# A nanobody against a Bacteroidota RNA-binding protein

The target is an RNA-binding protein from Bacteroidota, or possibly one domain of it.

Target sequence: MEFSLQGKPHIELNKLLKLLSIAESGGAANQMISDGHILRNSKIETRKRCKLIIGDVIAIQDQDVTILITT

The site consists mostly of strands and loops. It takes in much of the target's D35 to T46 stretch and a second stretch from G55 to L68.

The binder is a 124-residue nanobody with this starting sequence: EVQLLESGGGEVQPGGSLRLSCAASGFTIGDYLMSWYRQAPGKQREWVSTIDIDGRIQYAESVKGRFTISRDNAKNTLYLQMSSLRAEDTAVYYCATLELVISGGIPIGNKRYWGQGTLVTVKP

Computed backbone of the complex, before any changes:
């Protein structure tokens, strides 16, 4: 699936997960990230507030979900 | 052609150990993120462990301290050392890789490749 930044320079990883209802809450998003369930560009990402920019590919290992960050 | 071939599954008693192997061909294992997944009968596939291209490792909470992921780049093979096995570890185990798809120098998505699976049965 795709997520458009709509002219914003970035979105934080934990906010993306909450916004897309992948996580129920900010706390749940933070837990998923710290537990290593989230990949950014095929690397494990544990920074909860990682700034995602155009061209970042996010994968959720447990849910087999992929998100492309777009314009 | 990308191929992943799992082996080393079998029947084991509780508390026992097994080592799973995943032989890769068609790509260099060290250039890709590699994972183990498992699927018990009637359940959805669940993530077990990942080793990324920088060598970072993570485990699902249910297997932490009992399972060890590793790779041997010279043999182009991924491993899962399983110990302290329990009945709930009974599943078909799959290795998988994730390839970042790049077009015109820009990531546009990813592609996931799966092996055929190897069965692990932990008997009571």

All structures and effects on binding come from a structure prediction model, so they are presumably reasonable guesses, not measurements. Each candidate is made from the running best and compared with it. Numbering is sequential along each chain, not by an antibody scheme.

## CDR2 and the target's K43 to T46 loop

The first candidate carries D52Y. The binder's D52 rests against the target's K43 and hydrogen-bonds to the backbone of I44. Predicted binding is reduced, so the starting design stays. No reliable pose emerges, but tyrosine probably cannot reproduce the short aspartate's backbone bond in the same space.

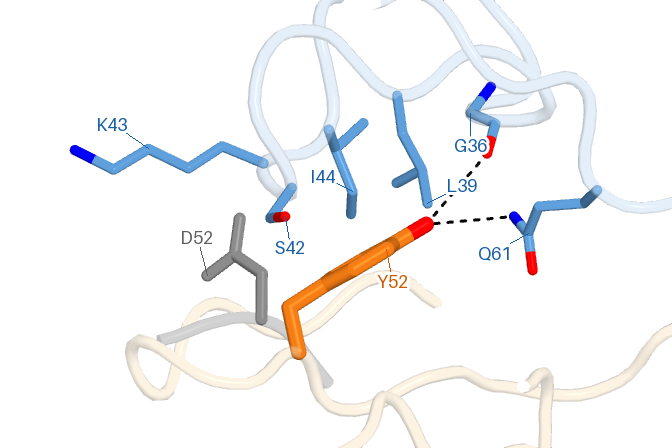
D52Y, with the old side chain in gray, the new one in orange and the target's residues, including K43 and I44, in blue. These views use one predicted model apiece and draw its polar contacts as dashes; a bond that most other predictions lack is treated as absent in the text.

Nearby, R56K replaces an arginine that also hydrogen-bonds to the target's I44 backbone. This candidate is predicted to bind more tightly and becomes the running best. The lysine lies along I44 and bonds to the target's T46, while the binder's Q58 gains contact with the target's D35. The slimmer side chain may fit this loop more easily.

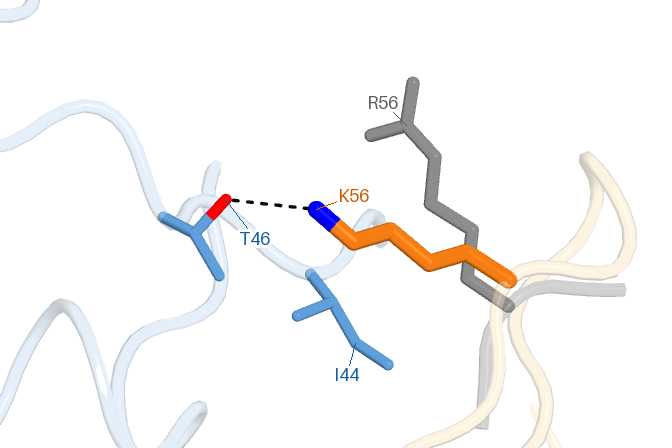
R56K beside the target's I44 and T46.

## CDR3 at the target's strands, and its CDR2 neighbours

N110A shortens a CDR3 asparagine. It hydrogen-bonds to the target's T66 in the starting design, but in the running best it only grazes S42, V57, I58, A59 and T66. Computed binding goes up, and the edit is kept. Alanine just brushes V57 and T66, so the benefit may come from removing a polar group that lacks a firm partner.

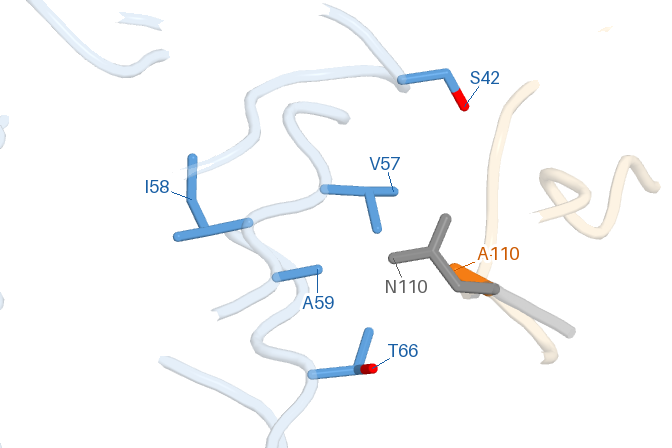
N110A with the target's S42, V57, I58, A59 and T66.

Next door, G109S adds a side chain to a glycine in faint contact with the target's V57 and T66. The candidate scores below the running best and is dropped. Serine makes the same faint contacts, so these do not explain the loss. The loop may need a backbone shape that glycine adopts most easily.

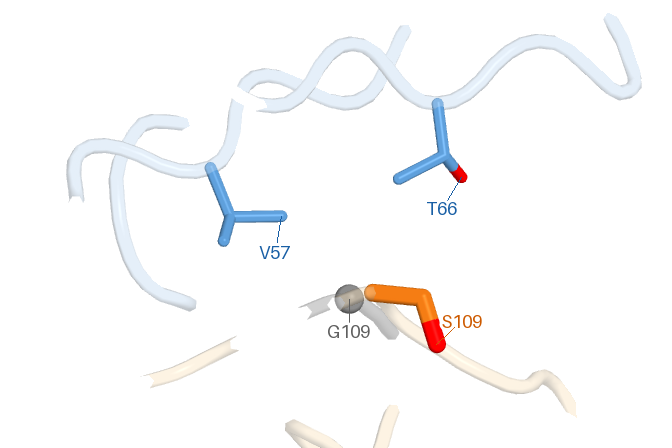
G109S near the target's V57 and T66.

T50R+G109R changes that glycine together with CDR2's T50, which sits against the target's I44 and Q61 and hydrogen-bonds to Q61. Predicted binding falls sharply, and neither edit is kept. The complex cannot be modelled with confidence. Arginine might crowd position 50 or distort CDR3, and the pair does not separate these effects.

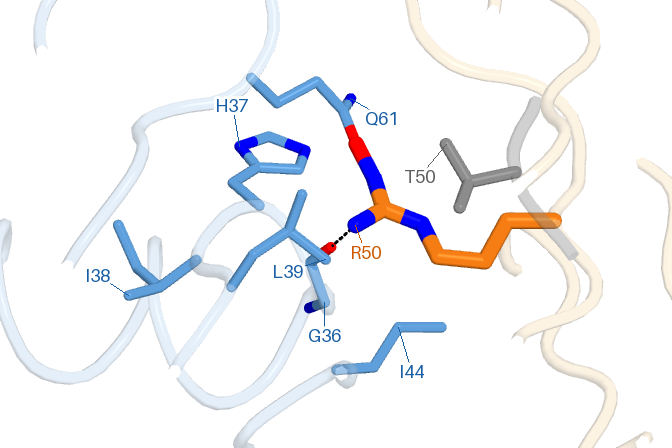
T50R among target residues that include L39, I44 and Q61.

I53S swaps a CDR2 isoleucine that leans on the target's K43 for a small polar residue. The edit is predicted to strengthen binding and is carried forward. Serine hardly reaches K43. Elsewhere, the binder's L100 gains contact with the target's S42, and its D52 loses packing against I44. Less bulk here may let the nanobody settle differently.

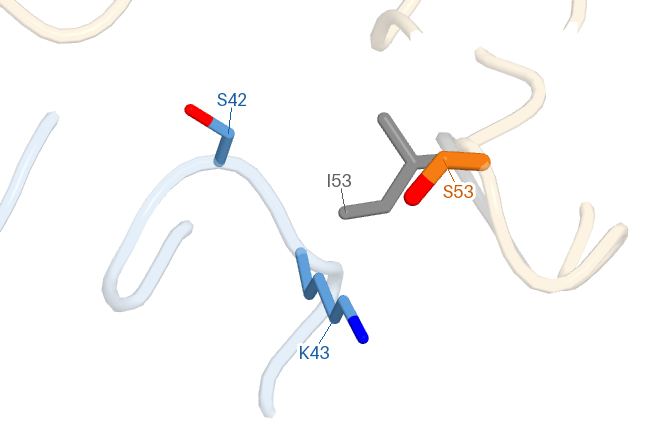
I53S next to the target's S42 and K43.

Back in CDR3, P107L replaces a proline that skims the target's G55, V57 and L68. This candidate is predicted to bind more weakly, so proline stays. Leucine does press against V57, but the binder's L100 loses its own contact there. The new side chain may simply displace a more useful one.

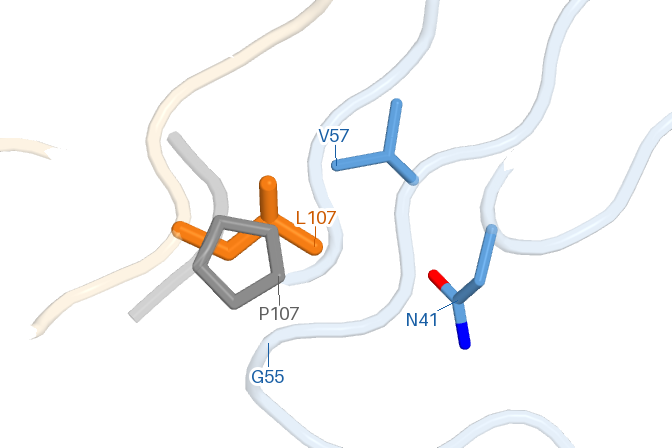
P107L with the target's N41, G55 and V57.

## The ends of CDR3 and the nearby CDR1 and CDR2

S35G+R112L alters the binder's S35, in CDR1, which lightly touches the target's Q61, and its R112, in CDR3, which hydrogen-bonds to the target's I60 backbone. Computed binding goes down steeply, and the pair is discarded. There is no dependable pose to inspect. Leucine's side chain cannot make the arginine's bond, though either edit could be responsible.

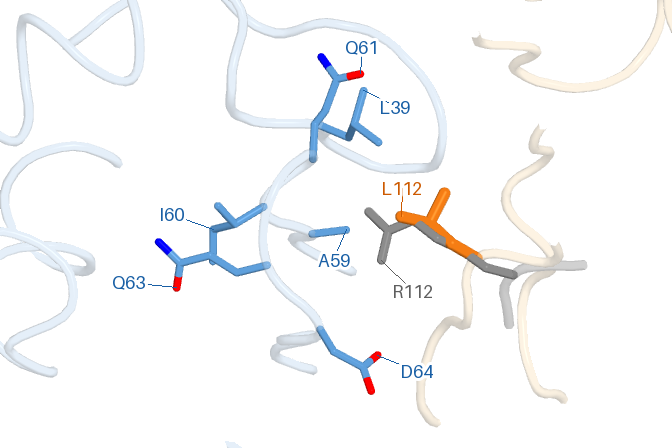
R112L and nearby target residues, including I60, Q61, Q63 and D64.

E99M changes a CDR3 glutamate that has no lasting contact with the target. Predicted binding is improved, making this the running best. Methionine only brushes the target's S42, which explains little. Removing a negative charge near the interface may be what helps.

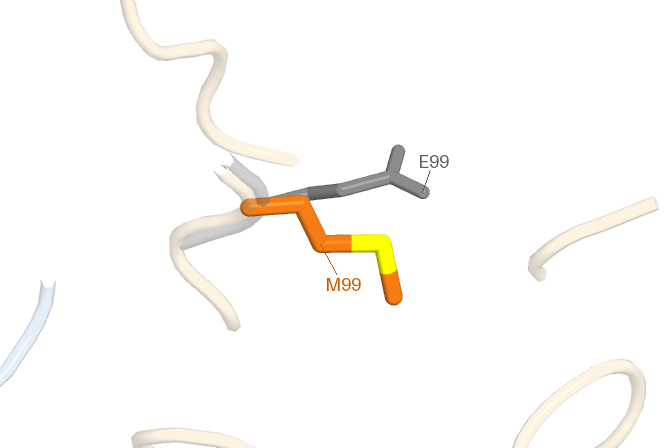
E99M, with no target residue close enough to be drawn.

R112Q edits the binder's arginine alone, which now hydrogen-bonds to the target's backbone at I60 and Q63. The candidate scores far below the running best, and arginine stays. Glutamine finds no stable partner, and the framework's Y37 loses its packing against the target's Q61. Arginine's reach and hydrogen-bond donors probably secure this side of the interface.

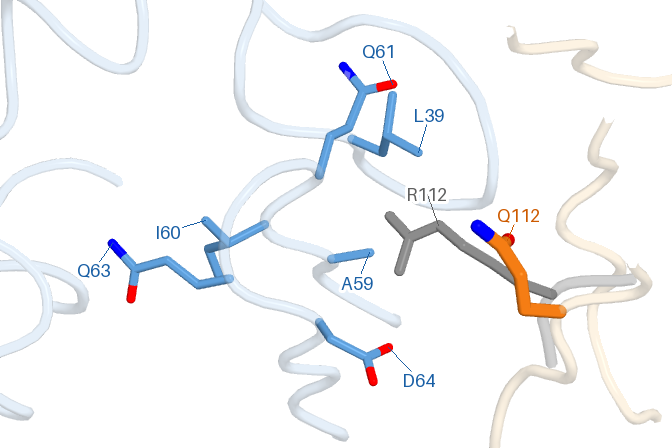
R112Q shown with target residues that include I60, Q61 and Q63.

Y32N+Q58A combines an edit at CDR1's Y32, which makes no consistent target contact, with one at CDR2's Q58, which lies against the target's D35 and G36. The pair is predicted to strengthen binding, and both edits are kept. N32 likewise has no regular partner, while A58 retains only G36. The contacts offer no clear explanation, and neither edit can take the credit alone.

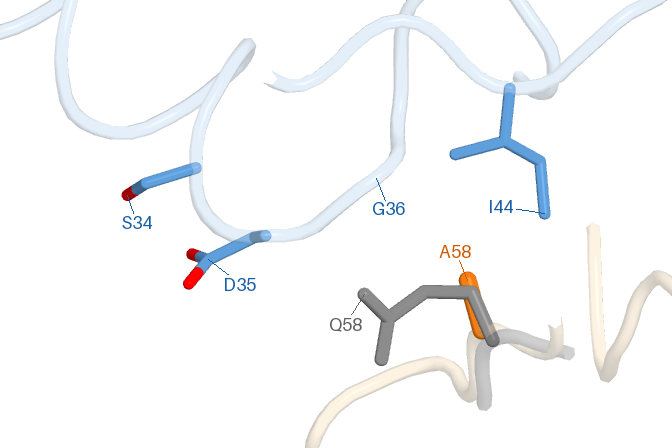
Q58A beside the target's S34, D35, G36 and I44.

## The CDR3 loop beside the target's T66

G109W puts a large aromatic ring on the binder's glycine, still only just touching the target's V57 and T66. Computed binding goes down, and the edit is set aside. Tryptophan lies against the target's T66 and L68. However, the binder's Y37 loses packing with Q61, its K56 loses the bond to T46, and its R112 loses the bond to I60. A reshaped loop may be shifting the whole nanobody.

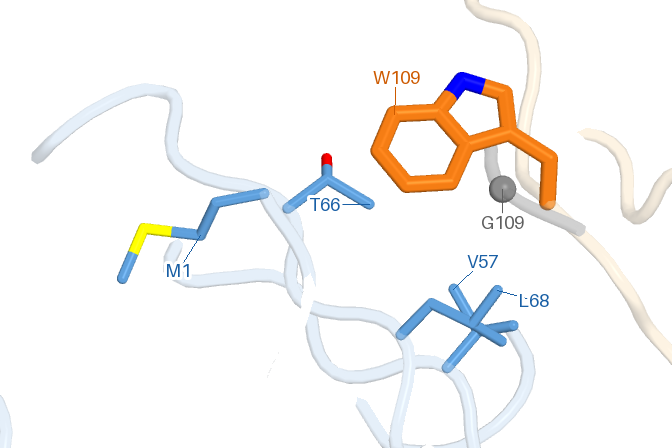
G109W with the target's M1, V57, T66 and L68.

G109I places a branched hydrophobic residue at the same lightly touching position. This candidate is predicted to bind more weakly, and glycine remains. Isoleucine makes no persistent contact with the target. Small polar, aromatic and branched replacements all score lower, which suggests that glycine matters for the loop's shape.

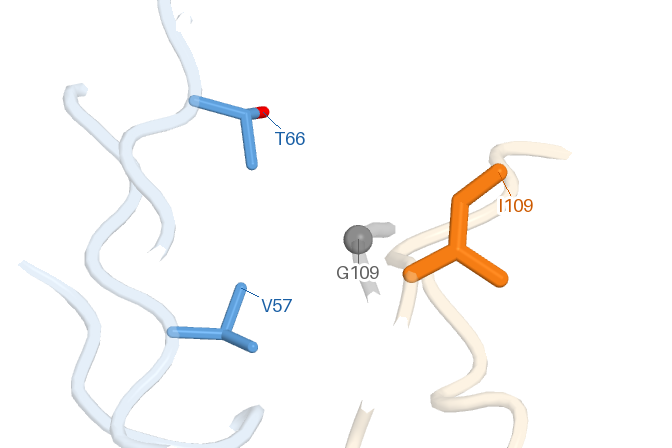
G109I alongside the target's V57 and T66.

## Contacts around the target's S42, I44 and Q61

T50N replaces the CDR2 threonine that touches the target's I44 and Q61 and hydrogen-bonds to Q61. Predicted binding is greatly reduced, so threonine stays. Asparagine keeps the I44 contact and the hydrogen bond, but no longer packs against Q61. The binder's Y37 loses both its packing and its backbone bond with Q61, and K56 loses its bond to T46, although R112 gains a salt bridge to the target's D64. Threonine's compact, branched shape probably helps seat Q61 in a way that a hydrogen bond alone cannot.

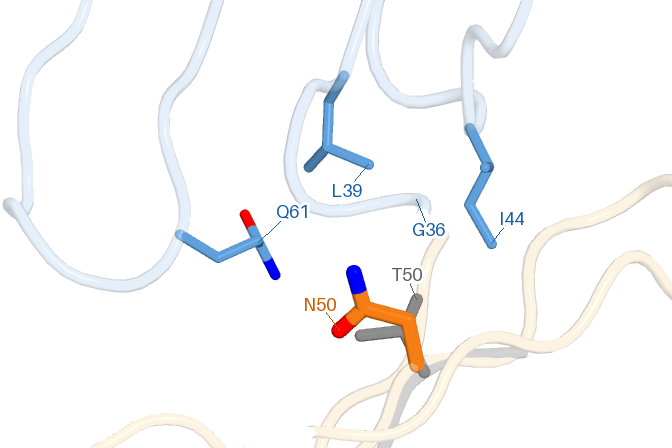
T50N among the target's G36, L39, I44 and Q61.

D52Y returns on the present running best, where the binder's D52 touches the target's K43 and I44 and bonds to the I44 backbone. The edit is predicted to weaken binding severely and is not kept. Again the pose is too uncertain to read. Losses in both backgrounds support the idea that this spot suits a short, acidic hydrogen-bond acceptor.

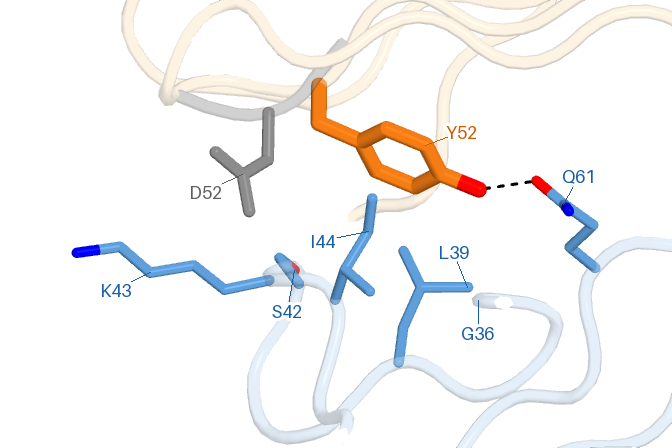
D52Y with surrounding target residues, including S42, K43 and I44.

L100F enlarges a CDR3 leucine nestled among the target's N41, S42 and V57. The candidate scores below the running best, and leucine is retained. Phenylalanine keeps N41 and V57 but loses S42. The binder's L98 also loses its backbone bond to S42, and its D52 loses packing against I44. The rigid ring may hold the target's loop too far away.

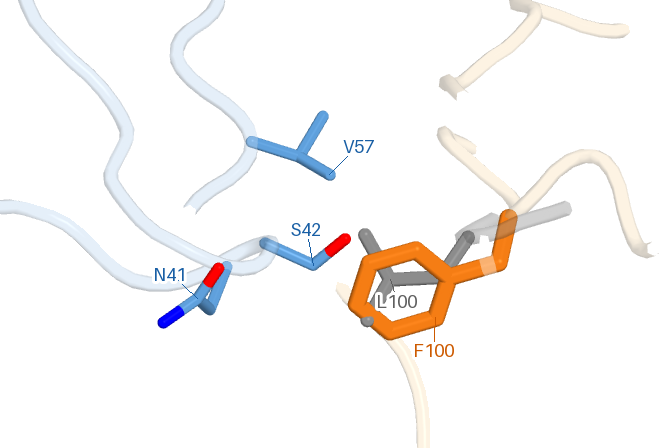
L100F next to the target's N41, S42 and V57.

## The whole interface

The overall best design carries Y32N+I53S+R56K+Q58A+E99M+N110A. It is predicted to bind far more tightly than the start, and its interface is modelled with confidence.

Its sequence: EVQLLESGGGEVQPGGSLRLSCAASGFTIGDNLMSWYRQAPGKQREWVSTIDSDGKIAYAESVKGRFTISRDNAKNTLYLQMSSLRAEDTAVYYCATLMLVISGGIPIGAKRYWGQGTLVTVKP

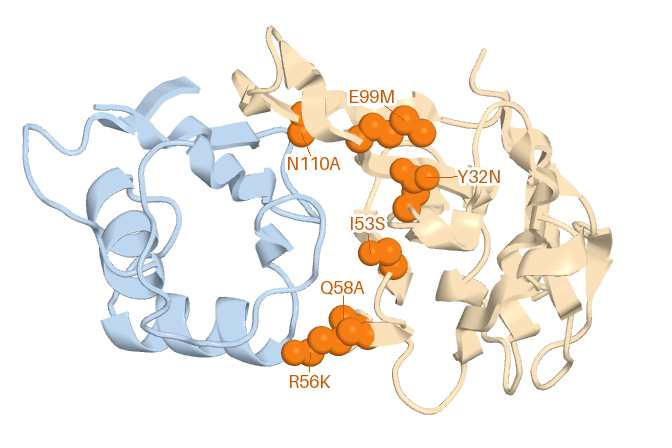
The whole final complex, with the target pale blue, the binder pale orange and the side chains that differ from the start as orange spheres.

The predictions favor a binder that holds the target's Q61 with the framework aromatics Y37 and W47 and the compact T50. At the target's K43 to T46 loop, they favor a short acceptor at binder position 52 for the I44 backbone and lysine at 56 for T46, alongside the salt bridge from D54 to K43. In CDR3, they favor leucine at 100, spanning the target's N41, S42 and V57, and arginine at 112, reaching its I60 backbone. The binder's L33 and the backbone of L98 add contacts at the target's S42.

Around these anchors, the predictions prefer small residues at binder positions 53 and 110, methionine over glutamate at 99, and the original proline and glycine at 107 and 109. Asparagine at 32 and alanine at 58 are supported only as a pair. The predictions argue against aromatic bulk at 52 or 100, against shortening R112, and against new CDR3 contacts that come at the cost of existing ones.